The target is subunit epsilon of the CO dehydrogenase/acetyl-CoA synthase complex from Methanospirillum.

Target sequence: MAGDDSWIRAEMGGTSHASVIGKPEVIVALLNRVKRPIFIIGHEIAATSPDCESLTGFISTVSRVRHIPVLGTSPAVKGLISHGISIEAIMGGMEIADRLRDPEWKGFDNLGQYDLVLFAAIPYSFCWTILSGLRNSAPHLNTINLNRKYQPHATWSFGNIAVDPWKKQLQAAAVLLENGEKHV

Starting minibinder: MREALTEIIRLLRELARALENRDSDRSLRRIARQLRRILSDDEVRDFLGEDAEHVLYLASQVERGEHYRPPSRRDLIMGIKLEVAELEEMRAQ

Here is the predicted structure of the unmutated complex.
């Protein structure tokens, strides 16, 4: 057994491998290519840490300028409202995971299933388990983990990035998206 | 509250061991029912927040049975162990 808790390190050795977000243009390119993105935001959005400020700034700007609906879990609602973020729906992680894997679901607006989910601020273990299920059962769906800790079952994830570089990438991506810059 | 958290941790460890040992779906569902019983207490759920949601999610996945749940057996075991680590950290506070 490793010198630290090998269970916590299991996120590095999951059964899938996310592509690592190495620069802000990756997020921009993904959002420019998809038709129906959605944010799914957990309760850690209410924390007062520097991590929370970076996430709330990104979500607020990008949801507004790109008209991306935001789904919050029940515990996330107060935090999202306090940051002036409009909430399309409130739903638990199990229910949204089940809806996202159903290719016949018409979305909250009855216009079709989502093709990209951006996850943020859900506790690591819960997000890890949701992503595992989606990777196995939702082939129509790509996922982005916006948290700085690596999620192996996402399609794209940050790779255990330190706080300052992570903040800079999110800020740069939001600026690029706000300016309407085309990406290759 | 410490008592409920300790029992949830014990049951989650039991669930992970049962999955590792390939125990029957009936055996897994018994553990899930015990977890749901503890989490039927609003005070416990409110204290745990989304950790309670994750535990209920895990219970639901084992209740579906091996052939119908989206996370694999391996991934469920790992998700349970990650949740236990988070709860142990919370209890230590």
């Amino acid at each position: 057994m490793a010198g630290d808790d090998s269970w916590i390190r299991a996120e590095m050795g999951g059964t899938s491998h996310a592509s690592v977000i190495g620069k802000p243009e990756v997020i921009v390119a993904l959002l420019n290519r998809v038709k129906r993105p959605i944010f799914i935001i957990g309760h850690e959005i209410a924390a007062t840490s520097p991590d929370c400020e970076s996430l709330t700034g990104f979500i607020s700007t990008v949801s507004r300028v790109r008209h991306i609906p935001v789904l919050g879990t029940s515990p996330a609602v107060k935090g999202l409202i306090s940051h002036g973020i409009s909430i399309e729906a409130i739903m638990g992680g199990m229910e949204i995971a089940d809806r996202l894997r159903d290719p016949e679901w018409k979305g909250f607006d009855n216009l079709g299933q989502y093709d990209l989910v951006l996850f943020a601020a859900i506790p690591y273990s819960f997000c890890w388990t949701i992503l595992s299920g989606l990777r196995n059962s939702a082939p129509h769906l790509n996922t982005i983990n916006l948290n700085r800790k690596y999620q192996p079952h996402a399609t794209w994830s940050f790779g255990n990035i330190a706080v300052d570089p992570w903040k800079k990438q999110l800020q740069a991506a939001a600026v690029l998206l706000e300016n309407g810059e085309k990406h290759v | 509250m410490r008592e409920a958290l300790t029992e949830i941790i014990r049951l989650l460890r039991e669930l992970a061991r049962a999955l590792e040992n390939r125990d029957s779906d009936r055996s897994l569902r018994r553990i899930a029912r015990q977890l749901r019983r503890i989490l039927s207490d609003d005070e416990v759920r409110d204290f745990l927040g989304e950790d309670a949601e994750h535990v209920l999610y895990l219970a639901s996945q084992v209740e579906r049975g091996e052939h119908y749940r989206p996370p694999s057996r391996r991934d469920l075991i790992m998700g349970i162990k990650l949740e236990v680590a988070e709860l142990e950290e919370m209890r230590a506070q």

Nothing here rests on binding measurements; every structure and outcome is a computed prediction.

Trial 1 makes the edits E50→Y and L58→F in the binder's fourth helix. E50 lies against the target's G42, H43, T73, P75 and P123, hydrogen bonding to H43 and T73, while L58 only grazes target T129. The edited binder is predicted to be a far weaker hit than the starting design. Y50 reaches target F126 but loses the hydrogen bonds, and F58 adds nothing. A bulky ring is probably a poor substitute for a carboxylate at this polar spot.

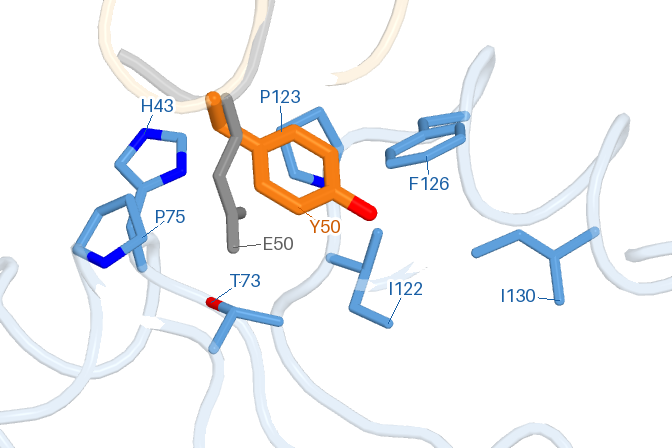
E50→Y near target H43, T73 and P123, with the old side chain in gray, the new one in orange and target residues in blue. These views use one predicted model apiece and draw its polar contacts as dashes; the text counts only contacts that most of the models share.

Trial 2 returns to the start with Y57→F and L82→A. Y57 rests on the target's M94, F126 and T129, and L82, in the fifth helix, covers target Y124, S125 and W128. If edited this way, the binder is expected to bind less strongly. F57 keeps the old contacts and adds target G93 and I130, but A82 trades its partners for target M12. The likelier cost is losing leucine's nonpolar cover over the aromatic residues.

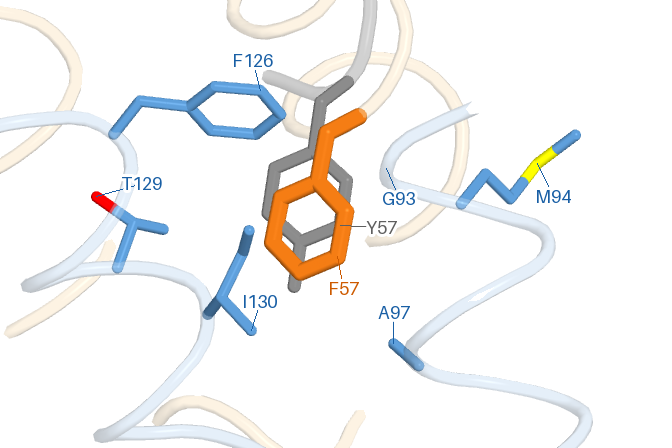
Y57→F beside target M94, F126, T129 and I130.

Trial 3 tries Q61→L and D75→E. Q61 brushes target M94, and D75, in the fifth helix, touches target W128 and hydrogen bonds to S132. Were the binder to take on both edits, the predicted result would be an improvement in binding, so this becomes the best design so far. E75 stays against W128 and S132, reaches H153 and now hydrogen bonds to N136, while L61 makes only glancing contact with T129. The extra reach of glutamate may help, though either edit could be responsible.

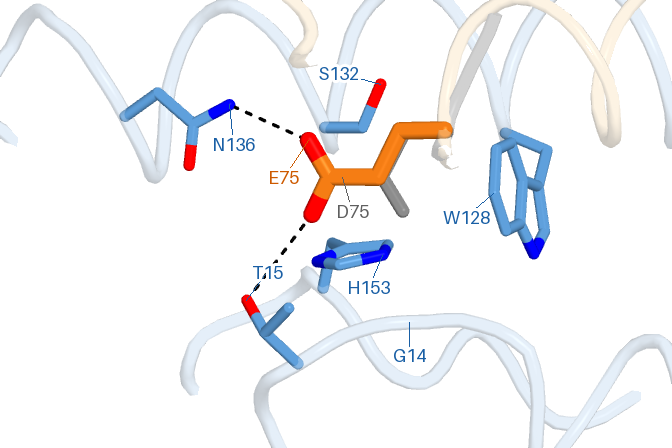
D75→E among target W128, S132, N136 and H153.

Trial 4 adds S72→A and E86→T to that design. S72, in the loop between the fourth and fifth helices, is just within reach of target N136. E86 hydrogen bonds to both the backbone and side chain of target S125. This binder is predicted to be a weaker hit than the best design so far. T86 hardly reaches S125, A72 has no lasting contact, and the binder's P70 loses its hold on target R101, G133 and N136. The cost could come from the disturbed loop, the lost S125 bonds or both.

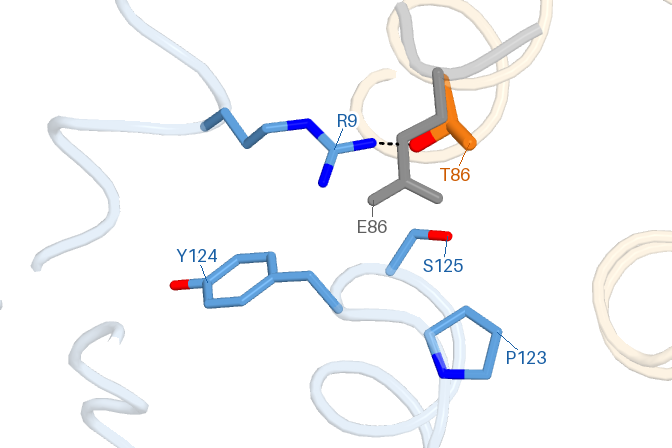
E86→T near target Y124 and S125.

Trial 5 combines E50→Y with Y57→W. E50 is hydrogen bonded to target H43 and T73, and Y57 now spreads across target M94, A97, F126, T129 and I130. With these edits, the binder is expected to bind far less strongly. W57 keeps the same partners, whereas Y50 bonds to T73 but no longer to H43. The salt bridge from binder R64 to target D98 also disappears. Larger rings may be nudging the helix out of place, with Y50 the recurring suspect.

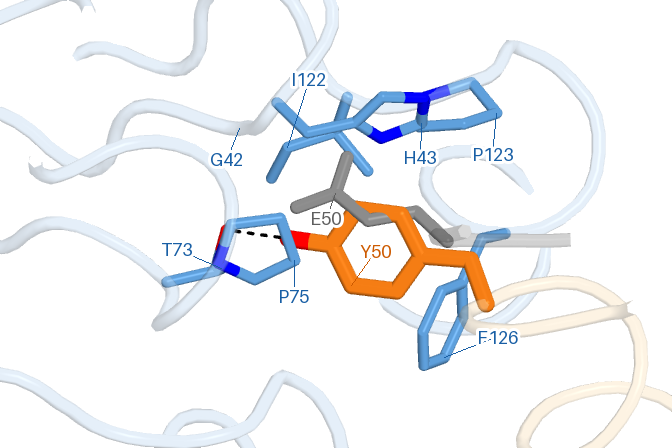
E50→Y beside target H43, T73, P123 and F126.

Trial 6 makes E50→L and L58→G, replacing the carboxylate at target H43 and T73 and a leucine that skims target T129. The predicted result is a large loss of binding. The variant cannot be placed reliably on the target, so its contacts are unknown. Leucine's side chain cannot hydrogen bond and glycine tends to destabilize helices, so either edit could do harm.

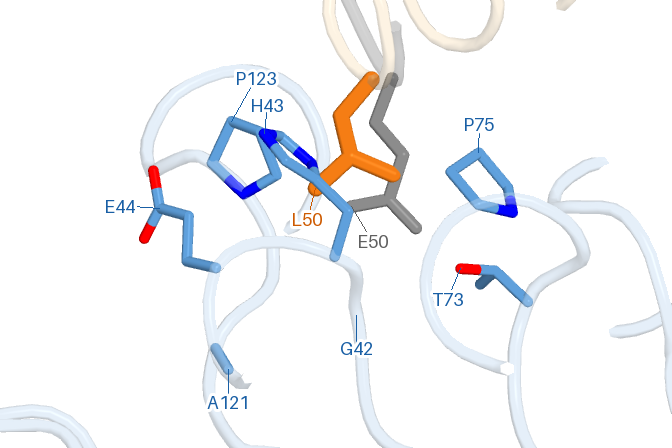
E50→L near target H43, T73 and P75, with the variant laid onto the earlier design's pose.

Trial 7 tries D51→M and E75→V. D51 has only a light contact with target S125, while E75 lies along target W128, S132 and H153 and bonds to N136. The binder with this pair is predicted to be a far weaker hit than the best design so far. V75 retains only W128, M51 grazes target P123, and binder P70 again loses its contacts. Valine is probably too short and nonpolar for the site, though M51 may share the blame.

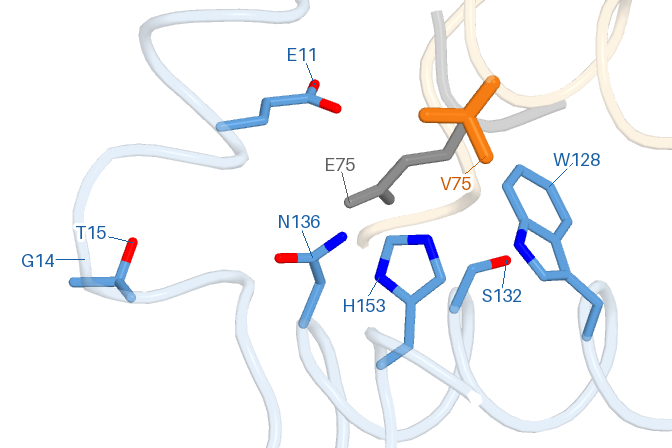
E75→V near target W128, S132, N136 and H153.

Trial 8 pairs E50→Y with E86→S, changing the glutamate bonded to target H43 and T73 and the one bonded to target S125. Edited like this, the binder is expected to bind far less strongly. Y50 again bonds to T73 without bonding to H43, and S86 falls out of contact. Tyrosine at position 50 has now fared badly alongside three different edits, which suggests that it is the main problem.

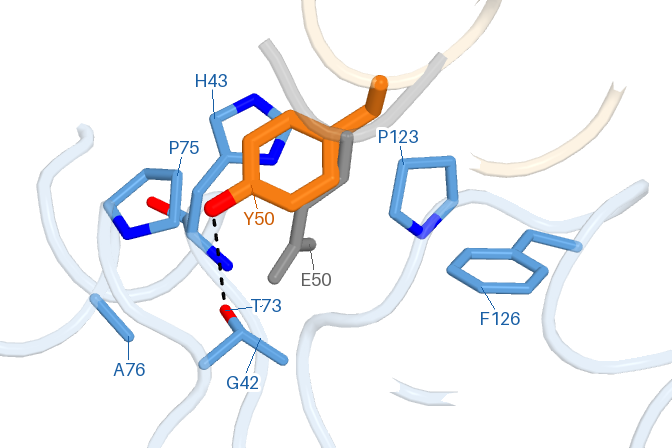
E50→Y among target H43, T73, P75 and P123.

Trial 9 makes R13→K and E50→D. R13, in the binder's first helix, has no regular contact with the target, and E50 still occupies the site around target H43 and T73. Were the binder to take on these edits, the predicted result would be a large improvement in binding, and both are carried forward in the new best design so far.

D50 keeps every partner of the glutamate, adds target F126, and also bonds to H43 through its own backbone. Elsewhere, binder L61 settles against target M94 and binder M78 against target W7. K13 stays off the interface, making D50 the likelier cause, although it is not tested alone. A shorter acid may let the helix sit closer while preserving the hydrogen bonds.

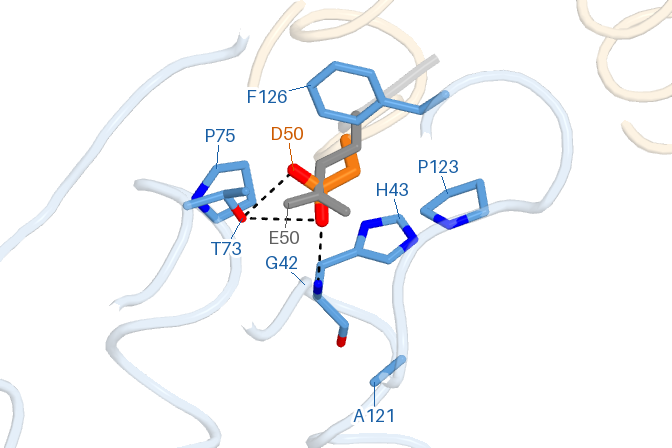
E50→D among target G42, H43, T73, P75, P123 and F126.

Trial 10 tries Y57→L and Y68→E on this design. Y57 covers the largely nonpolar patch around target M94 and F126. Y68, in the loop, now touches M94 and hydrogen bonds to target D98 and R101. The variant is predicted to be a comparable hit to the best design so far, and the edits are not kept. L57 holds most of the patch, giving up A97 and I130. E68 loses contact, but binder E66 forms a salt bridge with R101, which may compensate. Position 57 seems not to require a ring.

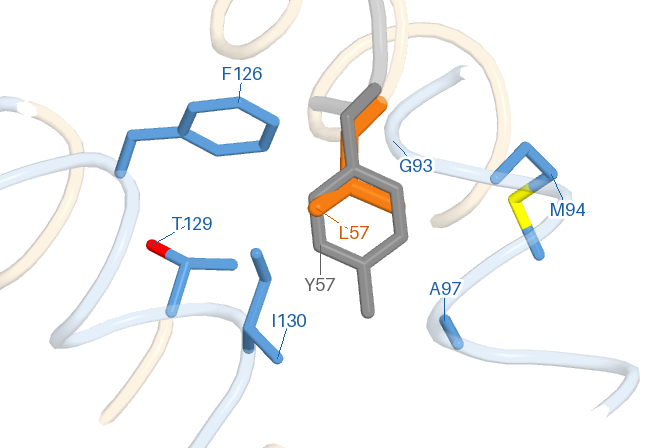
Y57→L against target G93, M94, F126 and T129.

Trial 11 makes S60→G and E75→Q. S60 leans on target M94, while E75 now touches target S132 and H153 and bonds to W128 through its backbone. If edited this way, the binder is expected to bind about as strongly, so the best design so far stands. G60 has little contact with M94, and Q75 lies against W128 and S132 and hydrogen bonds to N136. Length and polarity appear to matter more than charge at position 75, which would also fit the valine result.

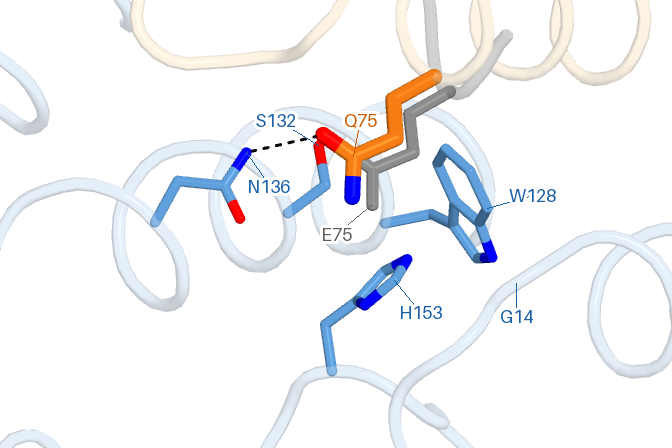
E75→Q near target W128, S132 and N136.

Trial 12 introduces L58→R and E86→K, at the residue skimming target T129 and the one bonded to target S125. The predicted result is a large loss of binding. No trustworthy bound arrangement emerges, so contacts cannot explain it. Arginine might disrupt the binder's own packing, or reversing the charge at position 86 might be unwelcome beside S125.

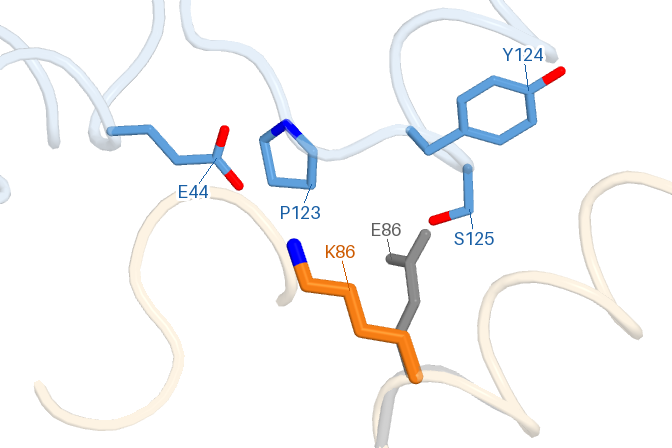
E86→K near target Y124 and S125, with the variant laid onto the earlier design's pose.

Trial 13 edits the loop with Y68→R and P71→E. Y68 bonds to target D98 and R101, and P71 rests on target G133. This binder is predicted to be a comparable hit to the best design so far, which stays unchanged. R68 finds no stable partner and E71 only brushes target N136, while binder E75 gains hydrogen bonds to target W128 and H153. As in trial 10, the contacts of Y68 look dispensable.

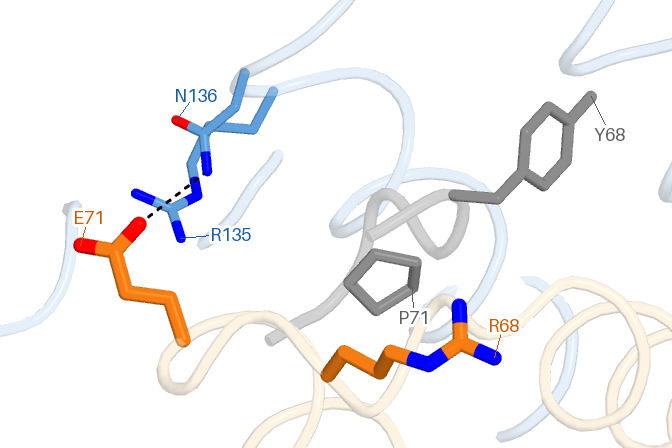
P71→E and Y68→R, with target R135 and N136 drawn and the old binder laid onto the new pose.

Trial 14 makes D50→L and E86→T, replacing the acid bonded to target H43 and T73 and the acid bonded to target S125. With both edits, the binder is expected to bind far less strongly. L50 still touches H43, T73, P123 and F126 but makes no hydrogen bonds, and T86 scarcely meets S125. Leucine is close to aspartate in shape, so filling the site is apparently not enough. T86 may contribute too, as it also appeared in trial 4.

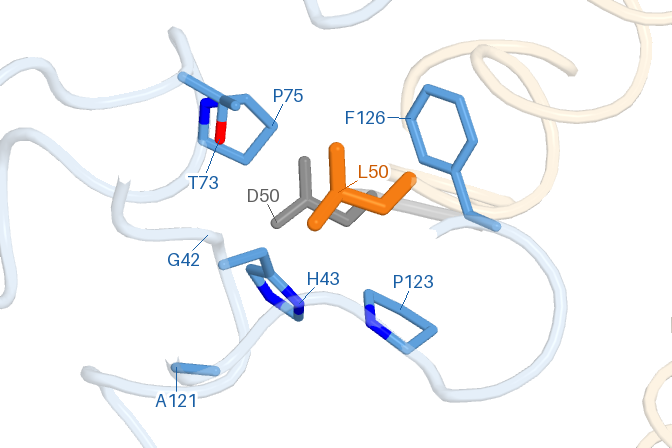
D50→L among target H43, T73, P123 and F126.

Trial 15 tries Y57→F and E83→H. Y57 covers the target's M94 and F126 patch, and E83, in the fifth helix, hydrogen bonds to target S125. Were the binder to take on these edits, the predicted result would be little change in binding, and neither is kept. F57 preserves all the tyrosine's contacts, and H83 touches S125 without bonding. The tyrosine hydroxyl seems unnecessary, which strengthens the case against L82→A in trial 2.

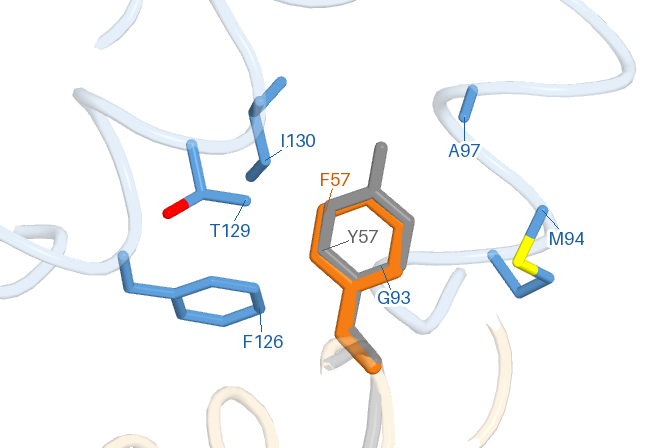
Y57→F against target M94, A97, F126 and I130.

Trial 16 makes E83→F and E86→S, replacing both glutamates that hydrogen bond to target S125. The variant is predicted to be a comparable hit to the best design so far and is not carried forward. Both new residues make only faint contact with S125, and binder H54 loses target T129. The contacts do not explain this tolerance, but it suggests the glutamates' bonds are not essential and that Y50 caused most of the loss in trial 8.

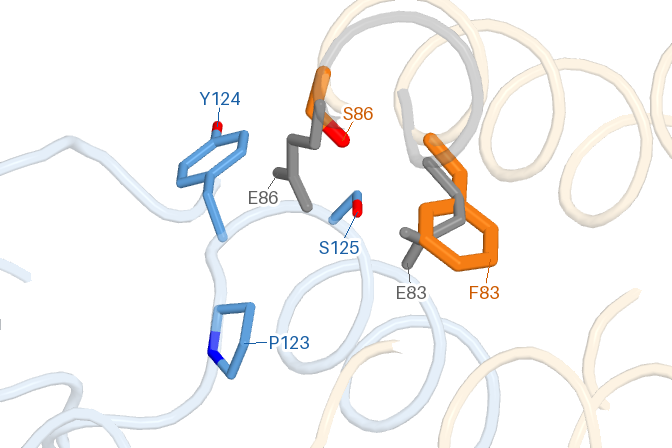
E86→S and E83→F near target P123, Y124 and S125.

Trial 17 combines E53→D with Y68→R. E53, in the fourth helix, lies against target P75 and F126, and Y68 bonds to target D98 and R101. If edited this way, the binder is expected to bind less strongly. D53 keeps F126 but loses P75, R68 is again out of contact, and binder S60 and L61 come away from target M94. Since R68 was tolerated in trial 13, the shorter acid at position 53 is the likelier cause.

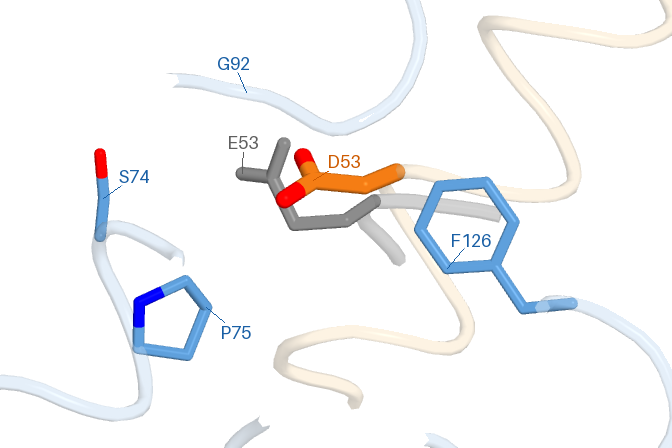
E53→D near target P75 and F126.

The best design overall comes from trial 9 and carries R13→K, E50→D, Q61→L and D75→E. It is predicted to bind far better than the start, with a confidently modelled interface.

Final sequence: MREALTEIIRLLKELARALENRDSDRSLRRIARQLRRILSDDEVRDFLGDDAEHVLYLASLVERGEHYRPPSRRELIMGIKLEVAELEEMRAQ

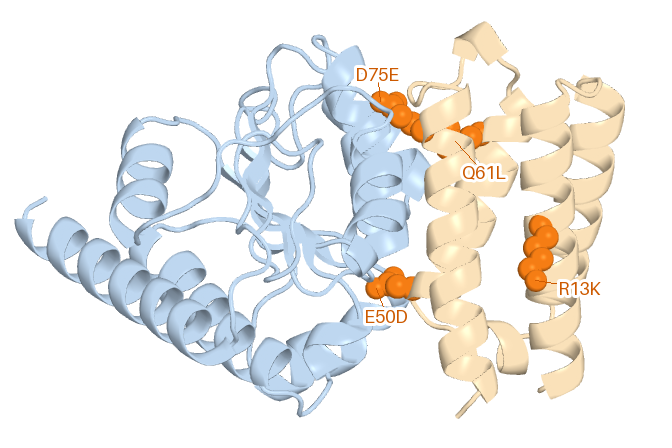
The whole final complex, with the target in pale blue, the binder in pale orange and the side chains that differ from the start as orange spheres.

The predictions favor, above all, a small acid at binder position 50, hydrogen bonded to target H43 and T73. Aspartate fares best, and every variant with tyrosine or leucine there fares far worse. Along the same helix, they favor the reach of glutamate at 53 and a sizeable hydrophobic residue at 57, where tyrosine, phenylalanine or leucine can cover target M94 and F126. H54 bonds to target S125 and T129, and R64 pairs with target D98, but neither was edited.

On the fifth helix, the predictions favor a long polar side chain at 75, glutamate or glutamine, near target W128 and S132, and leucine over alanine at 82, against target Y124 and W128. Positions 60, 68, 71 and 83 look forgiving. Position 86 can accept serine, but threonine and lysine appear only in designs predicted to bind more weakly, as do all replacements of L58. Because the edits came in pairs, these preferences remain inferences, with the best support for a compact, hydrogen-bonding acid at position 50.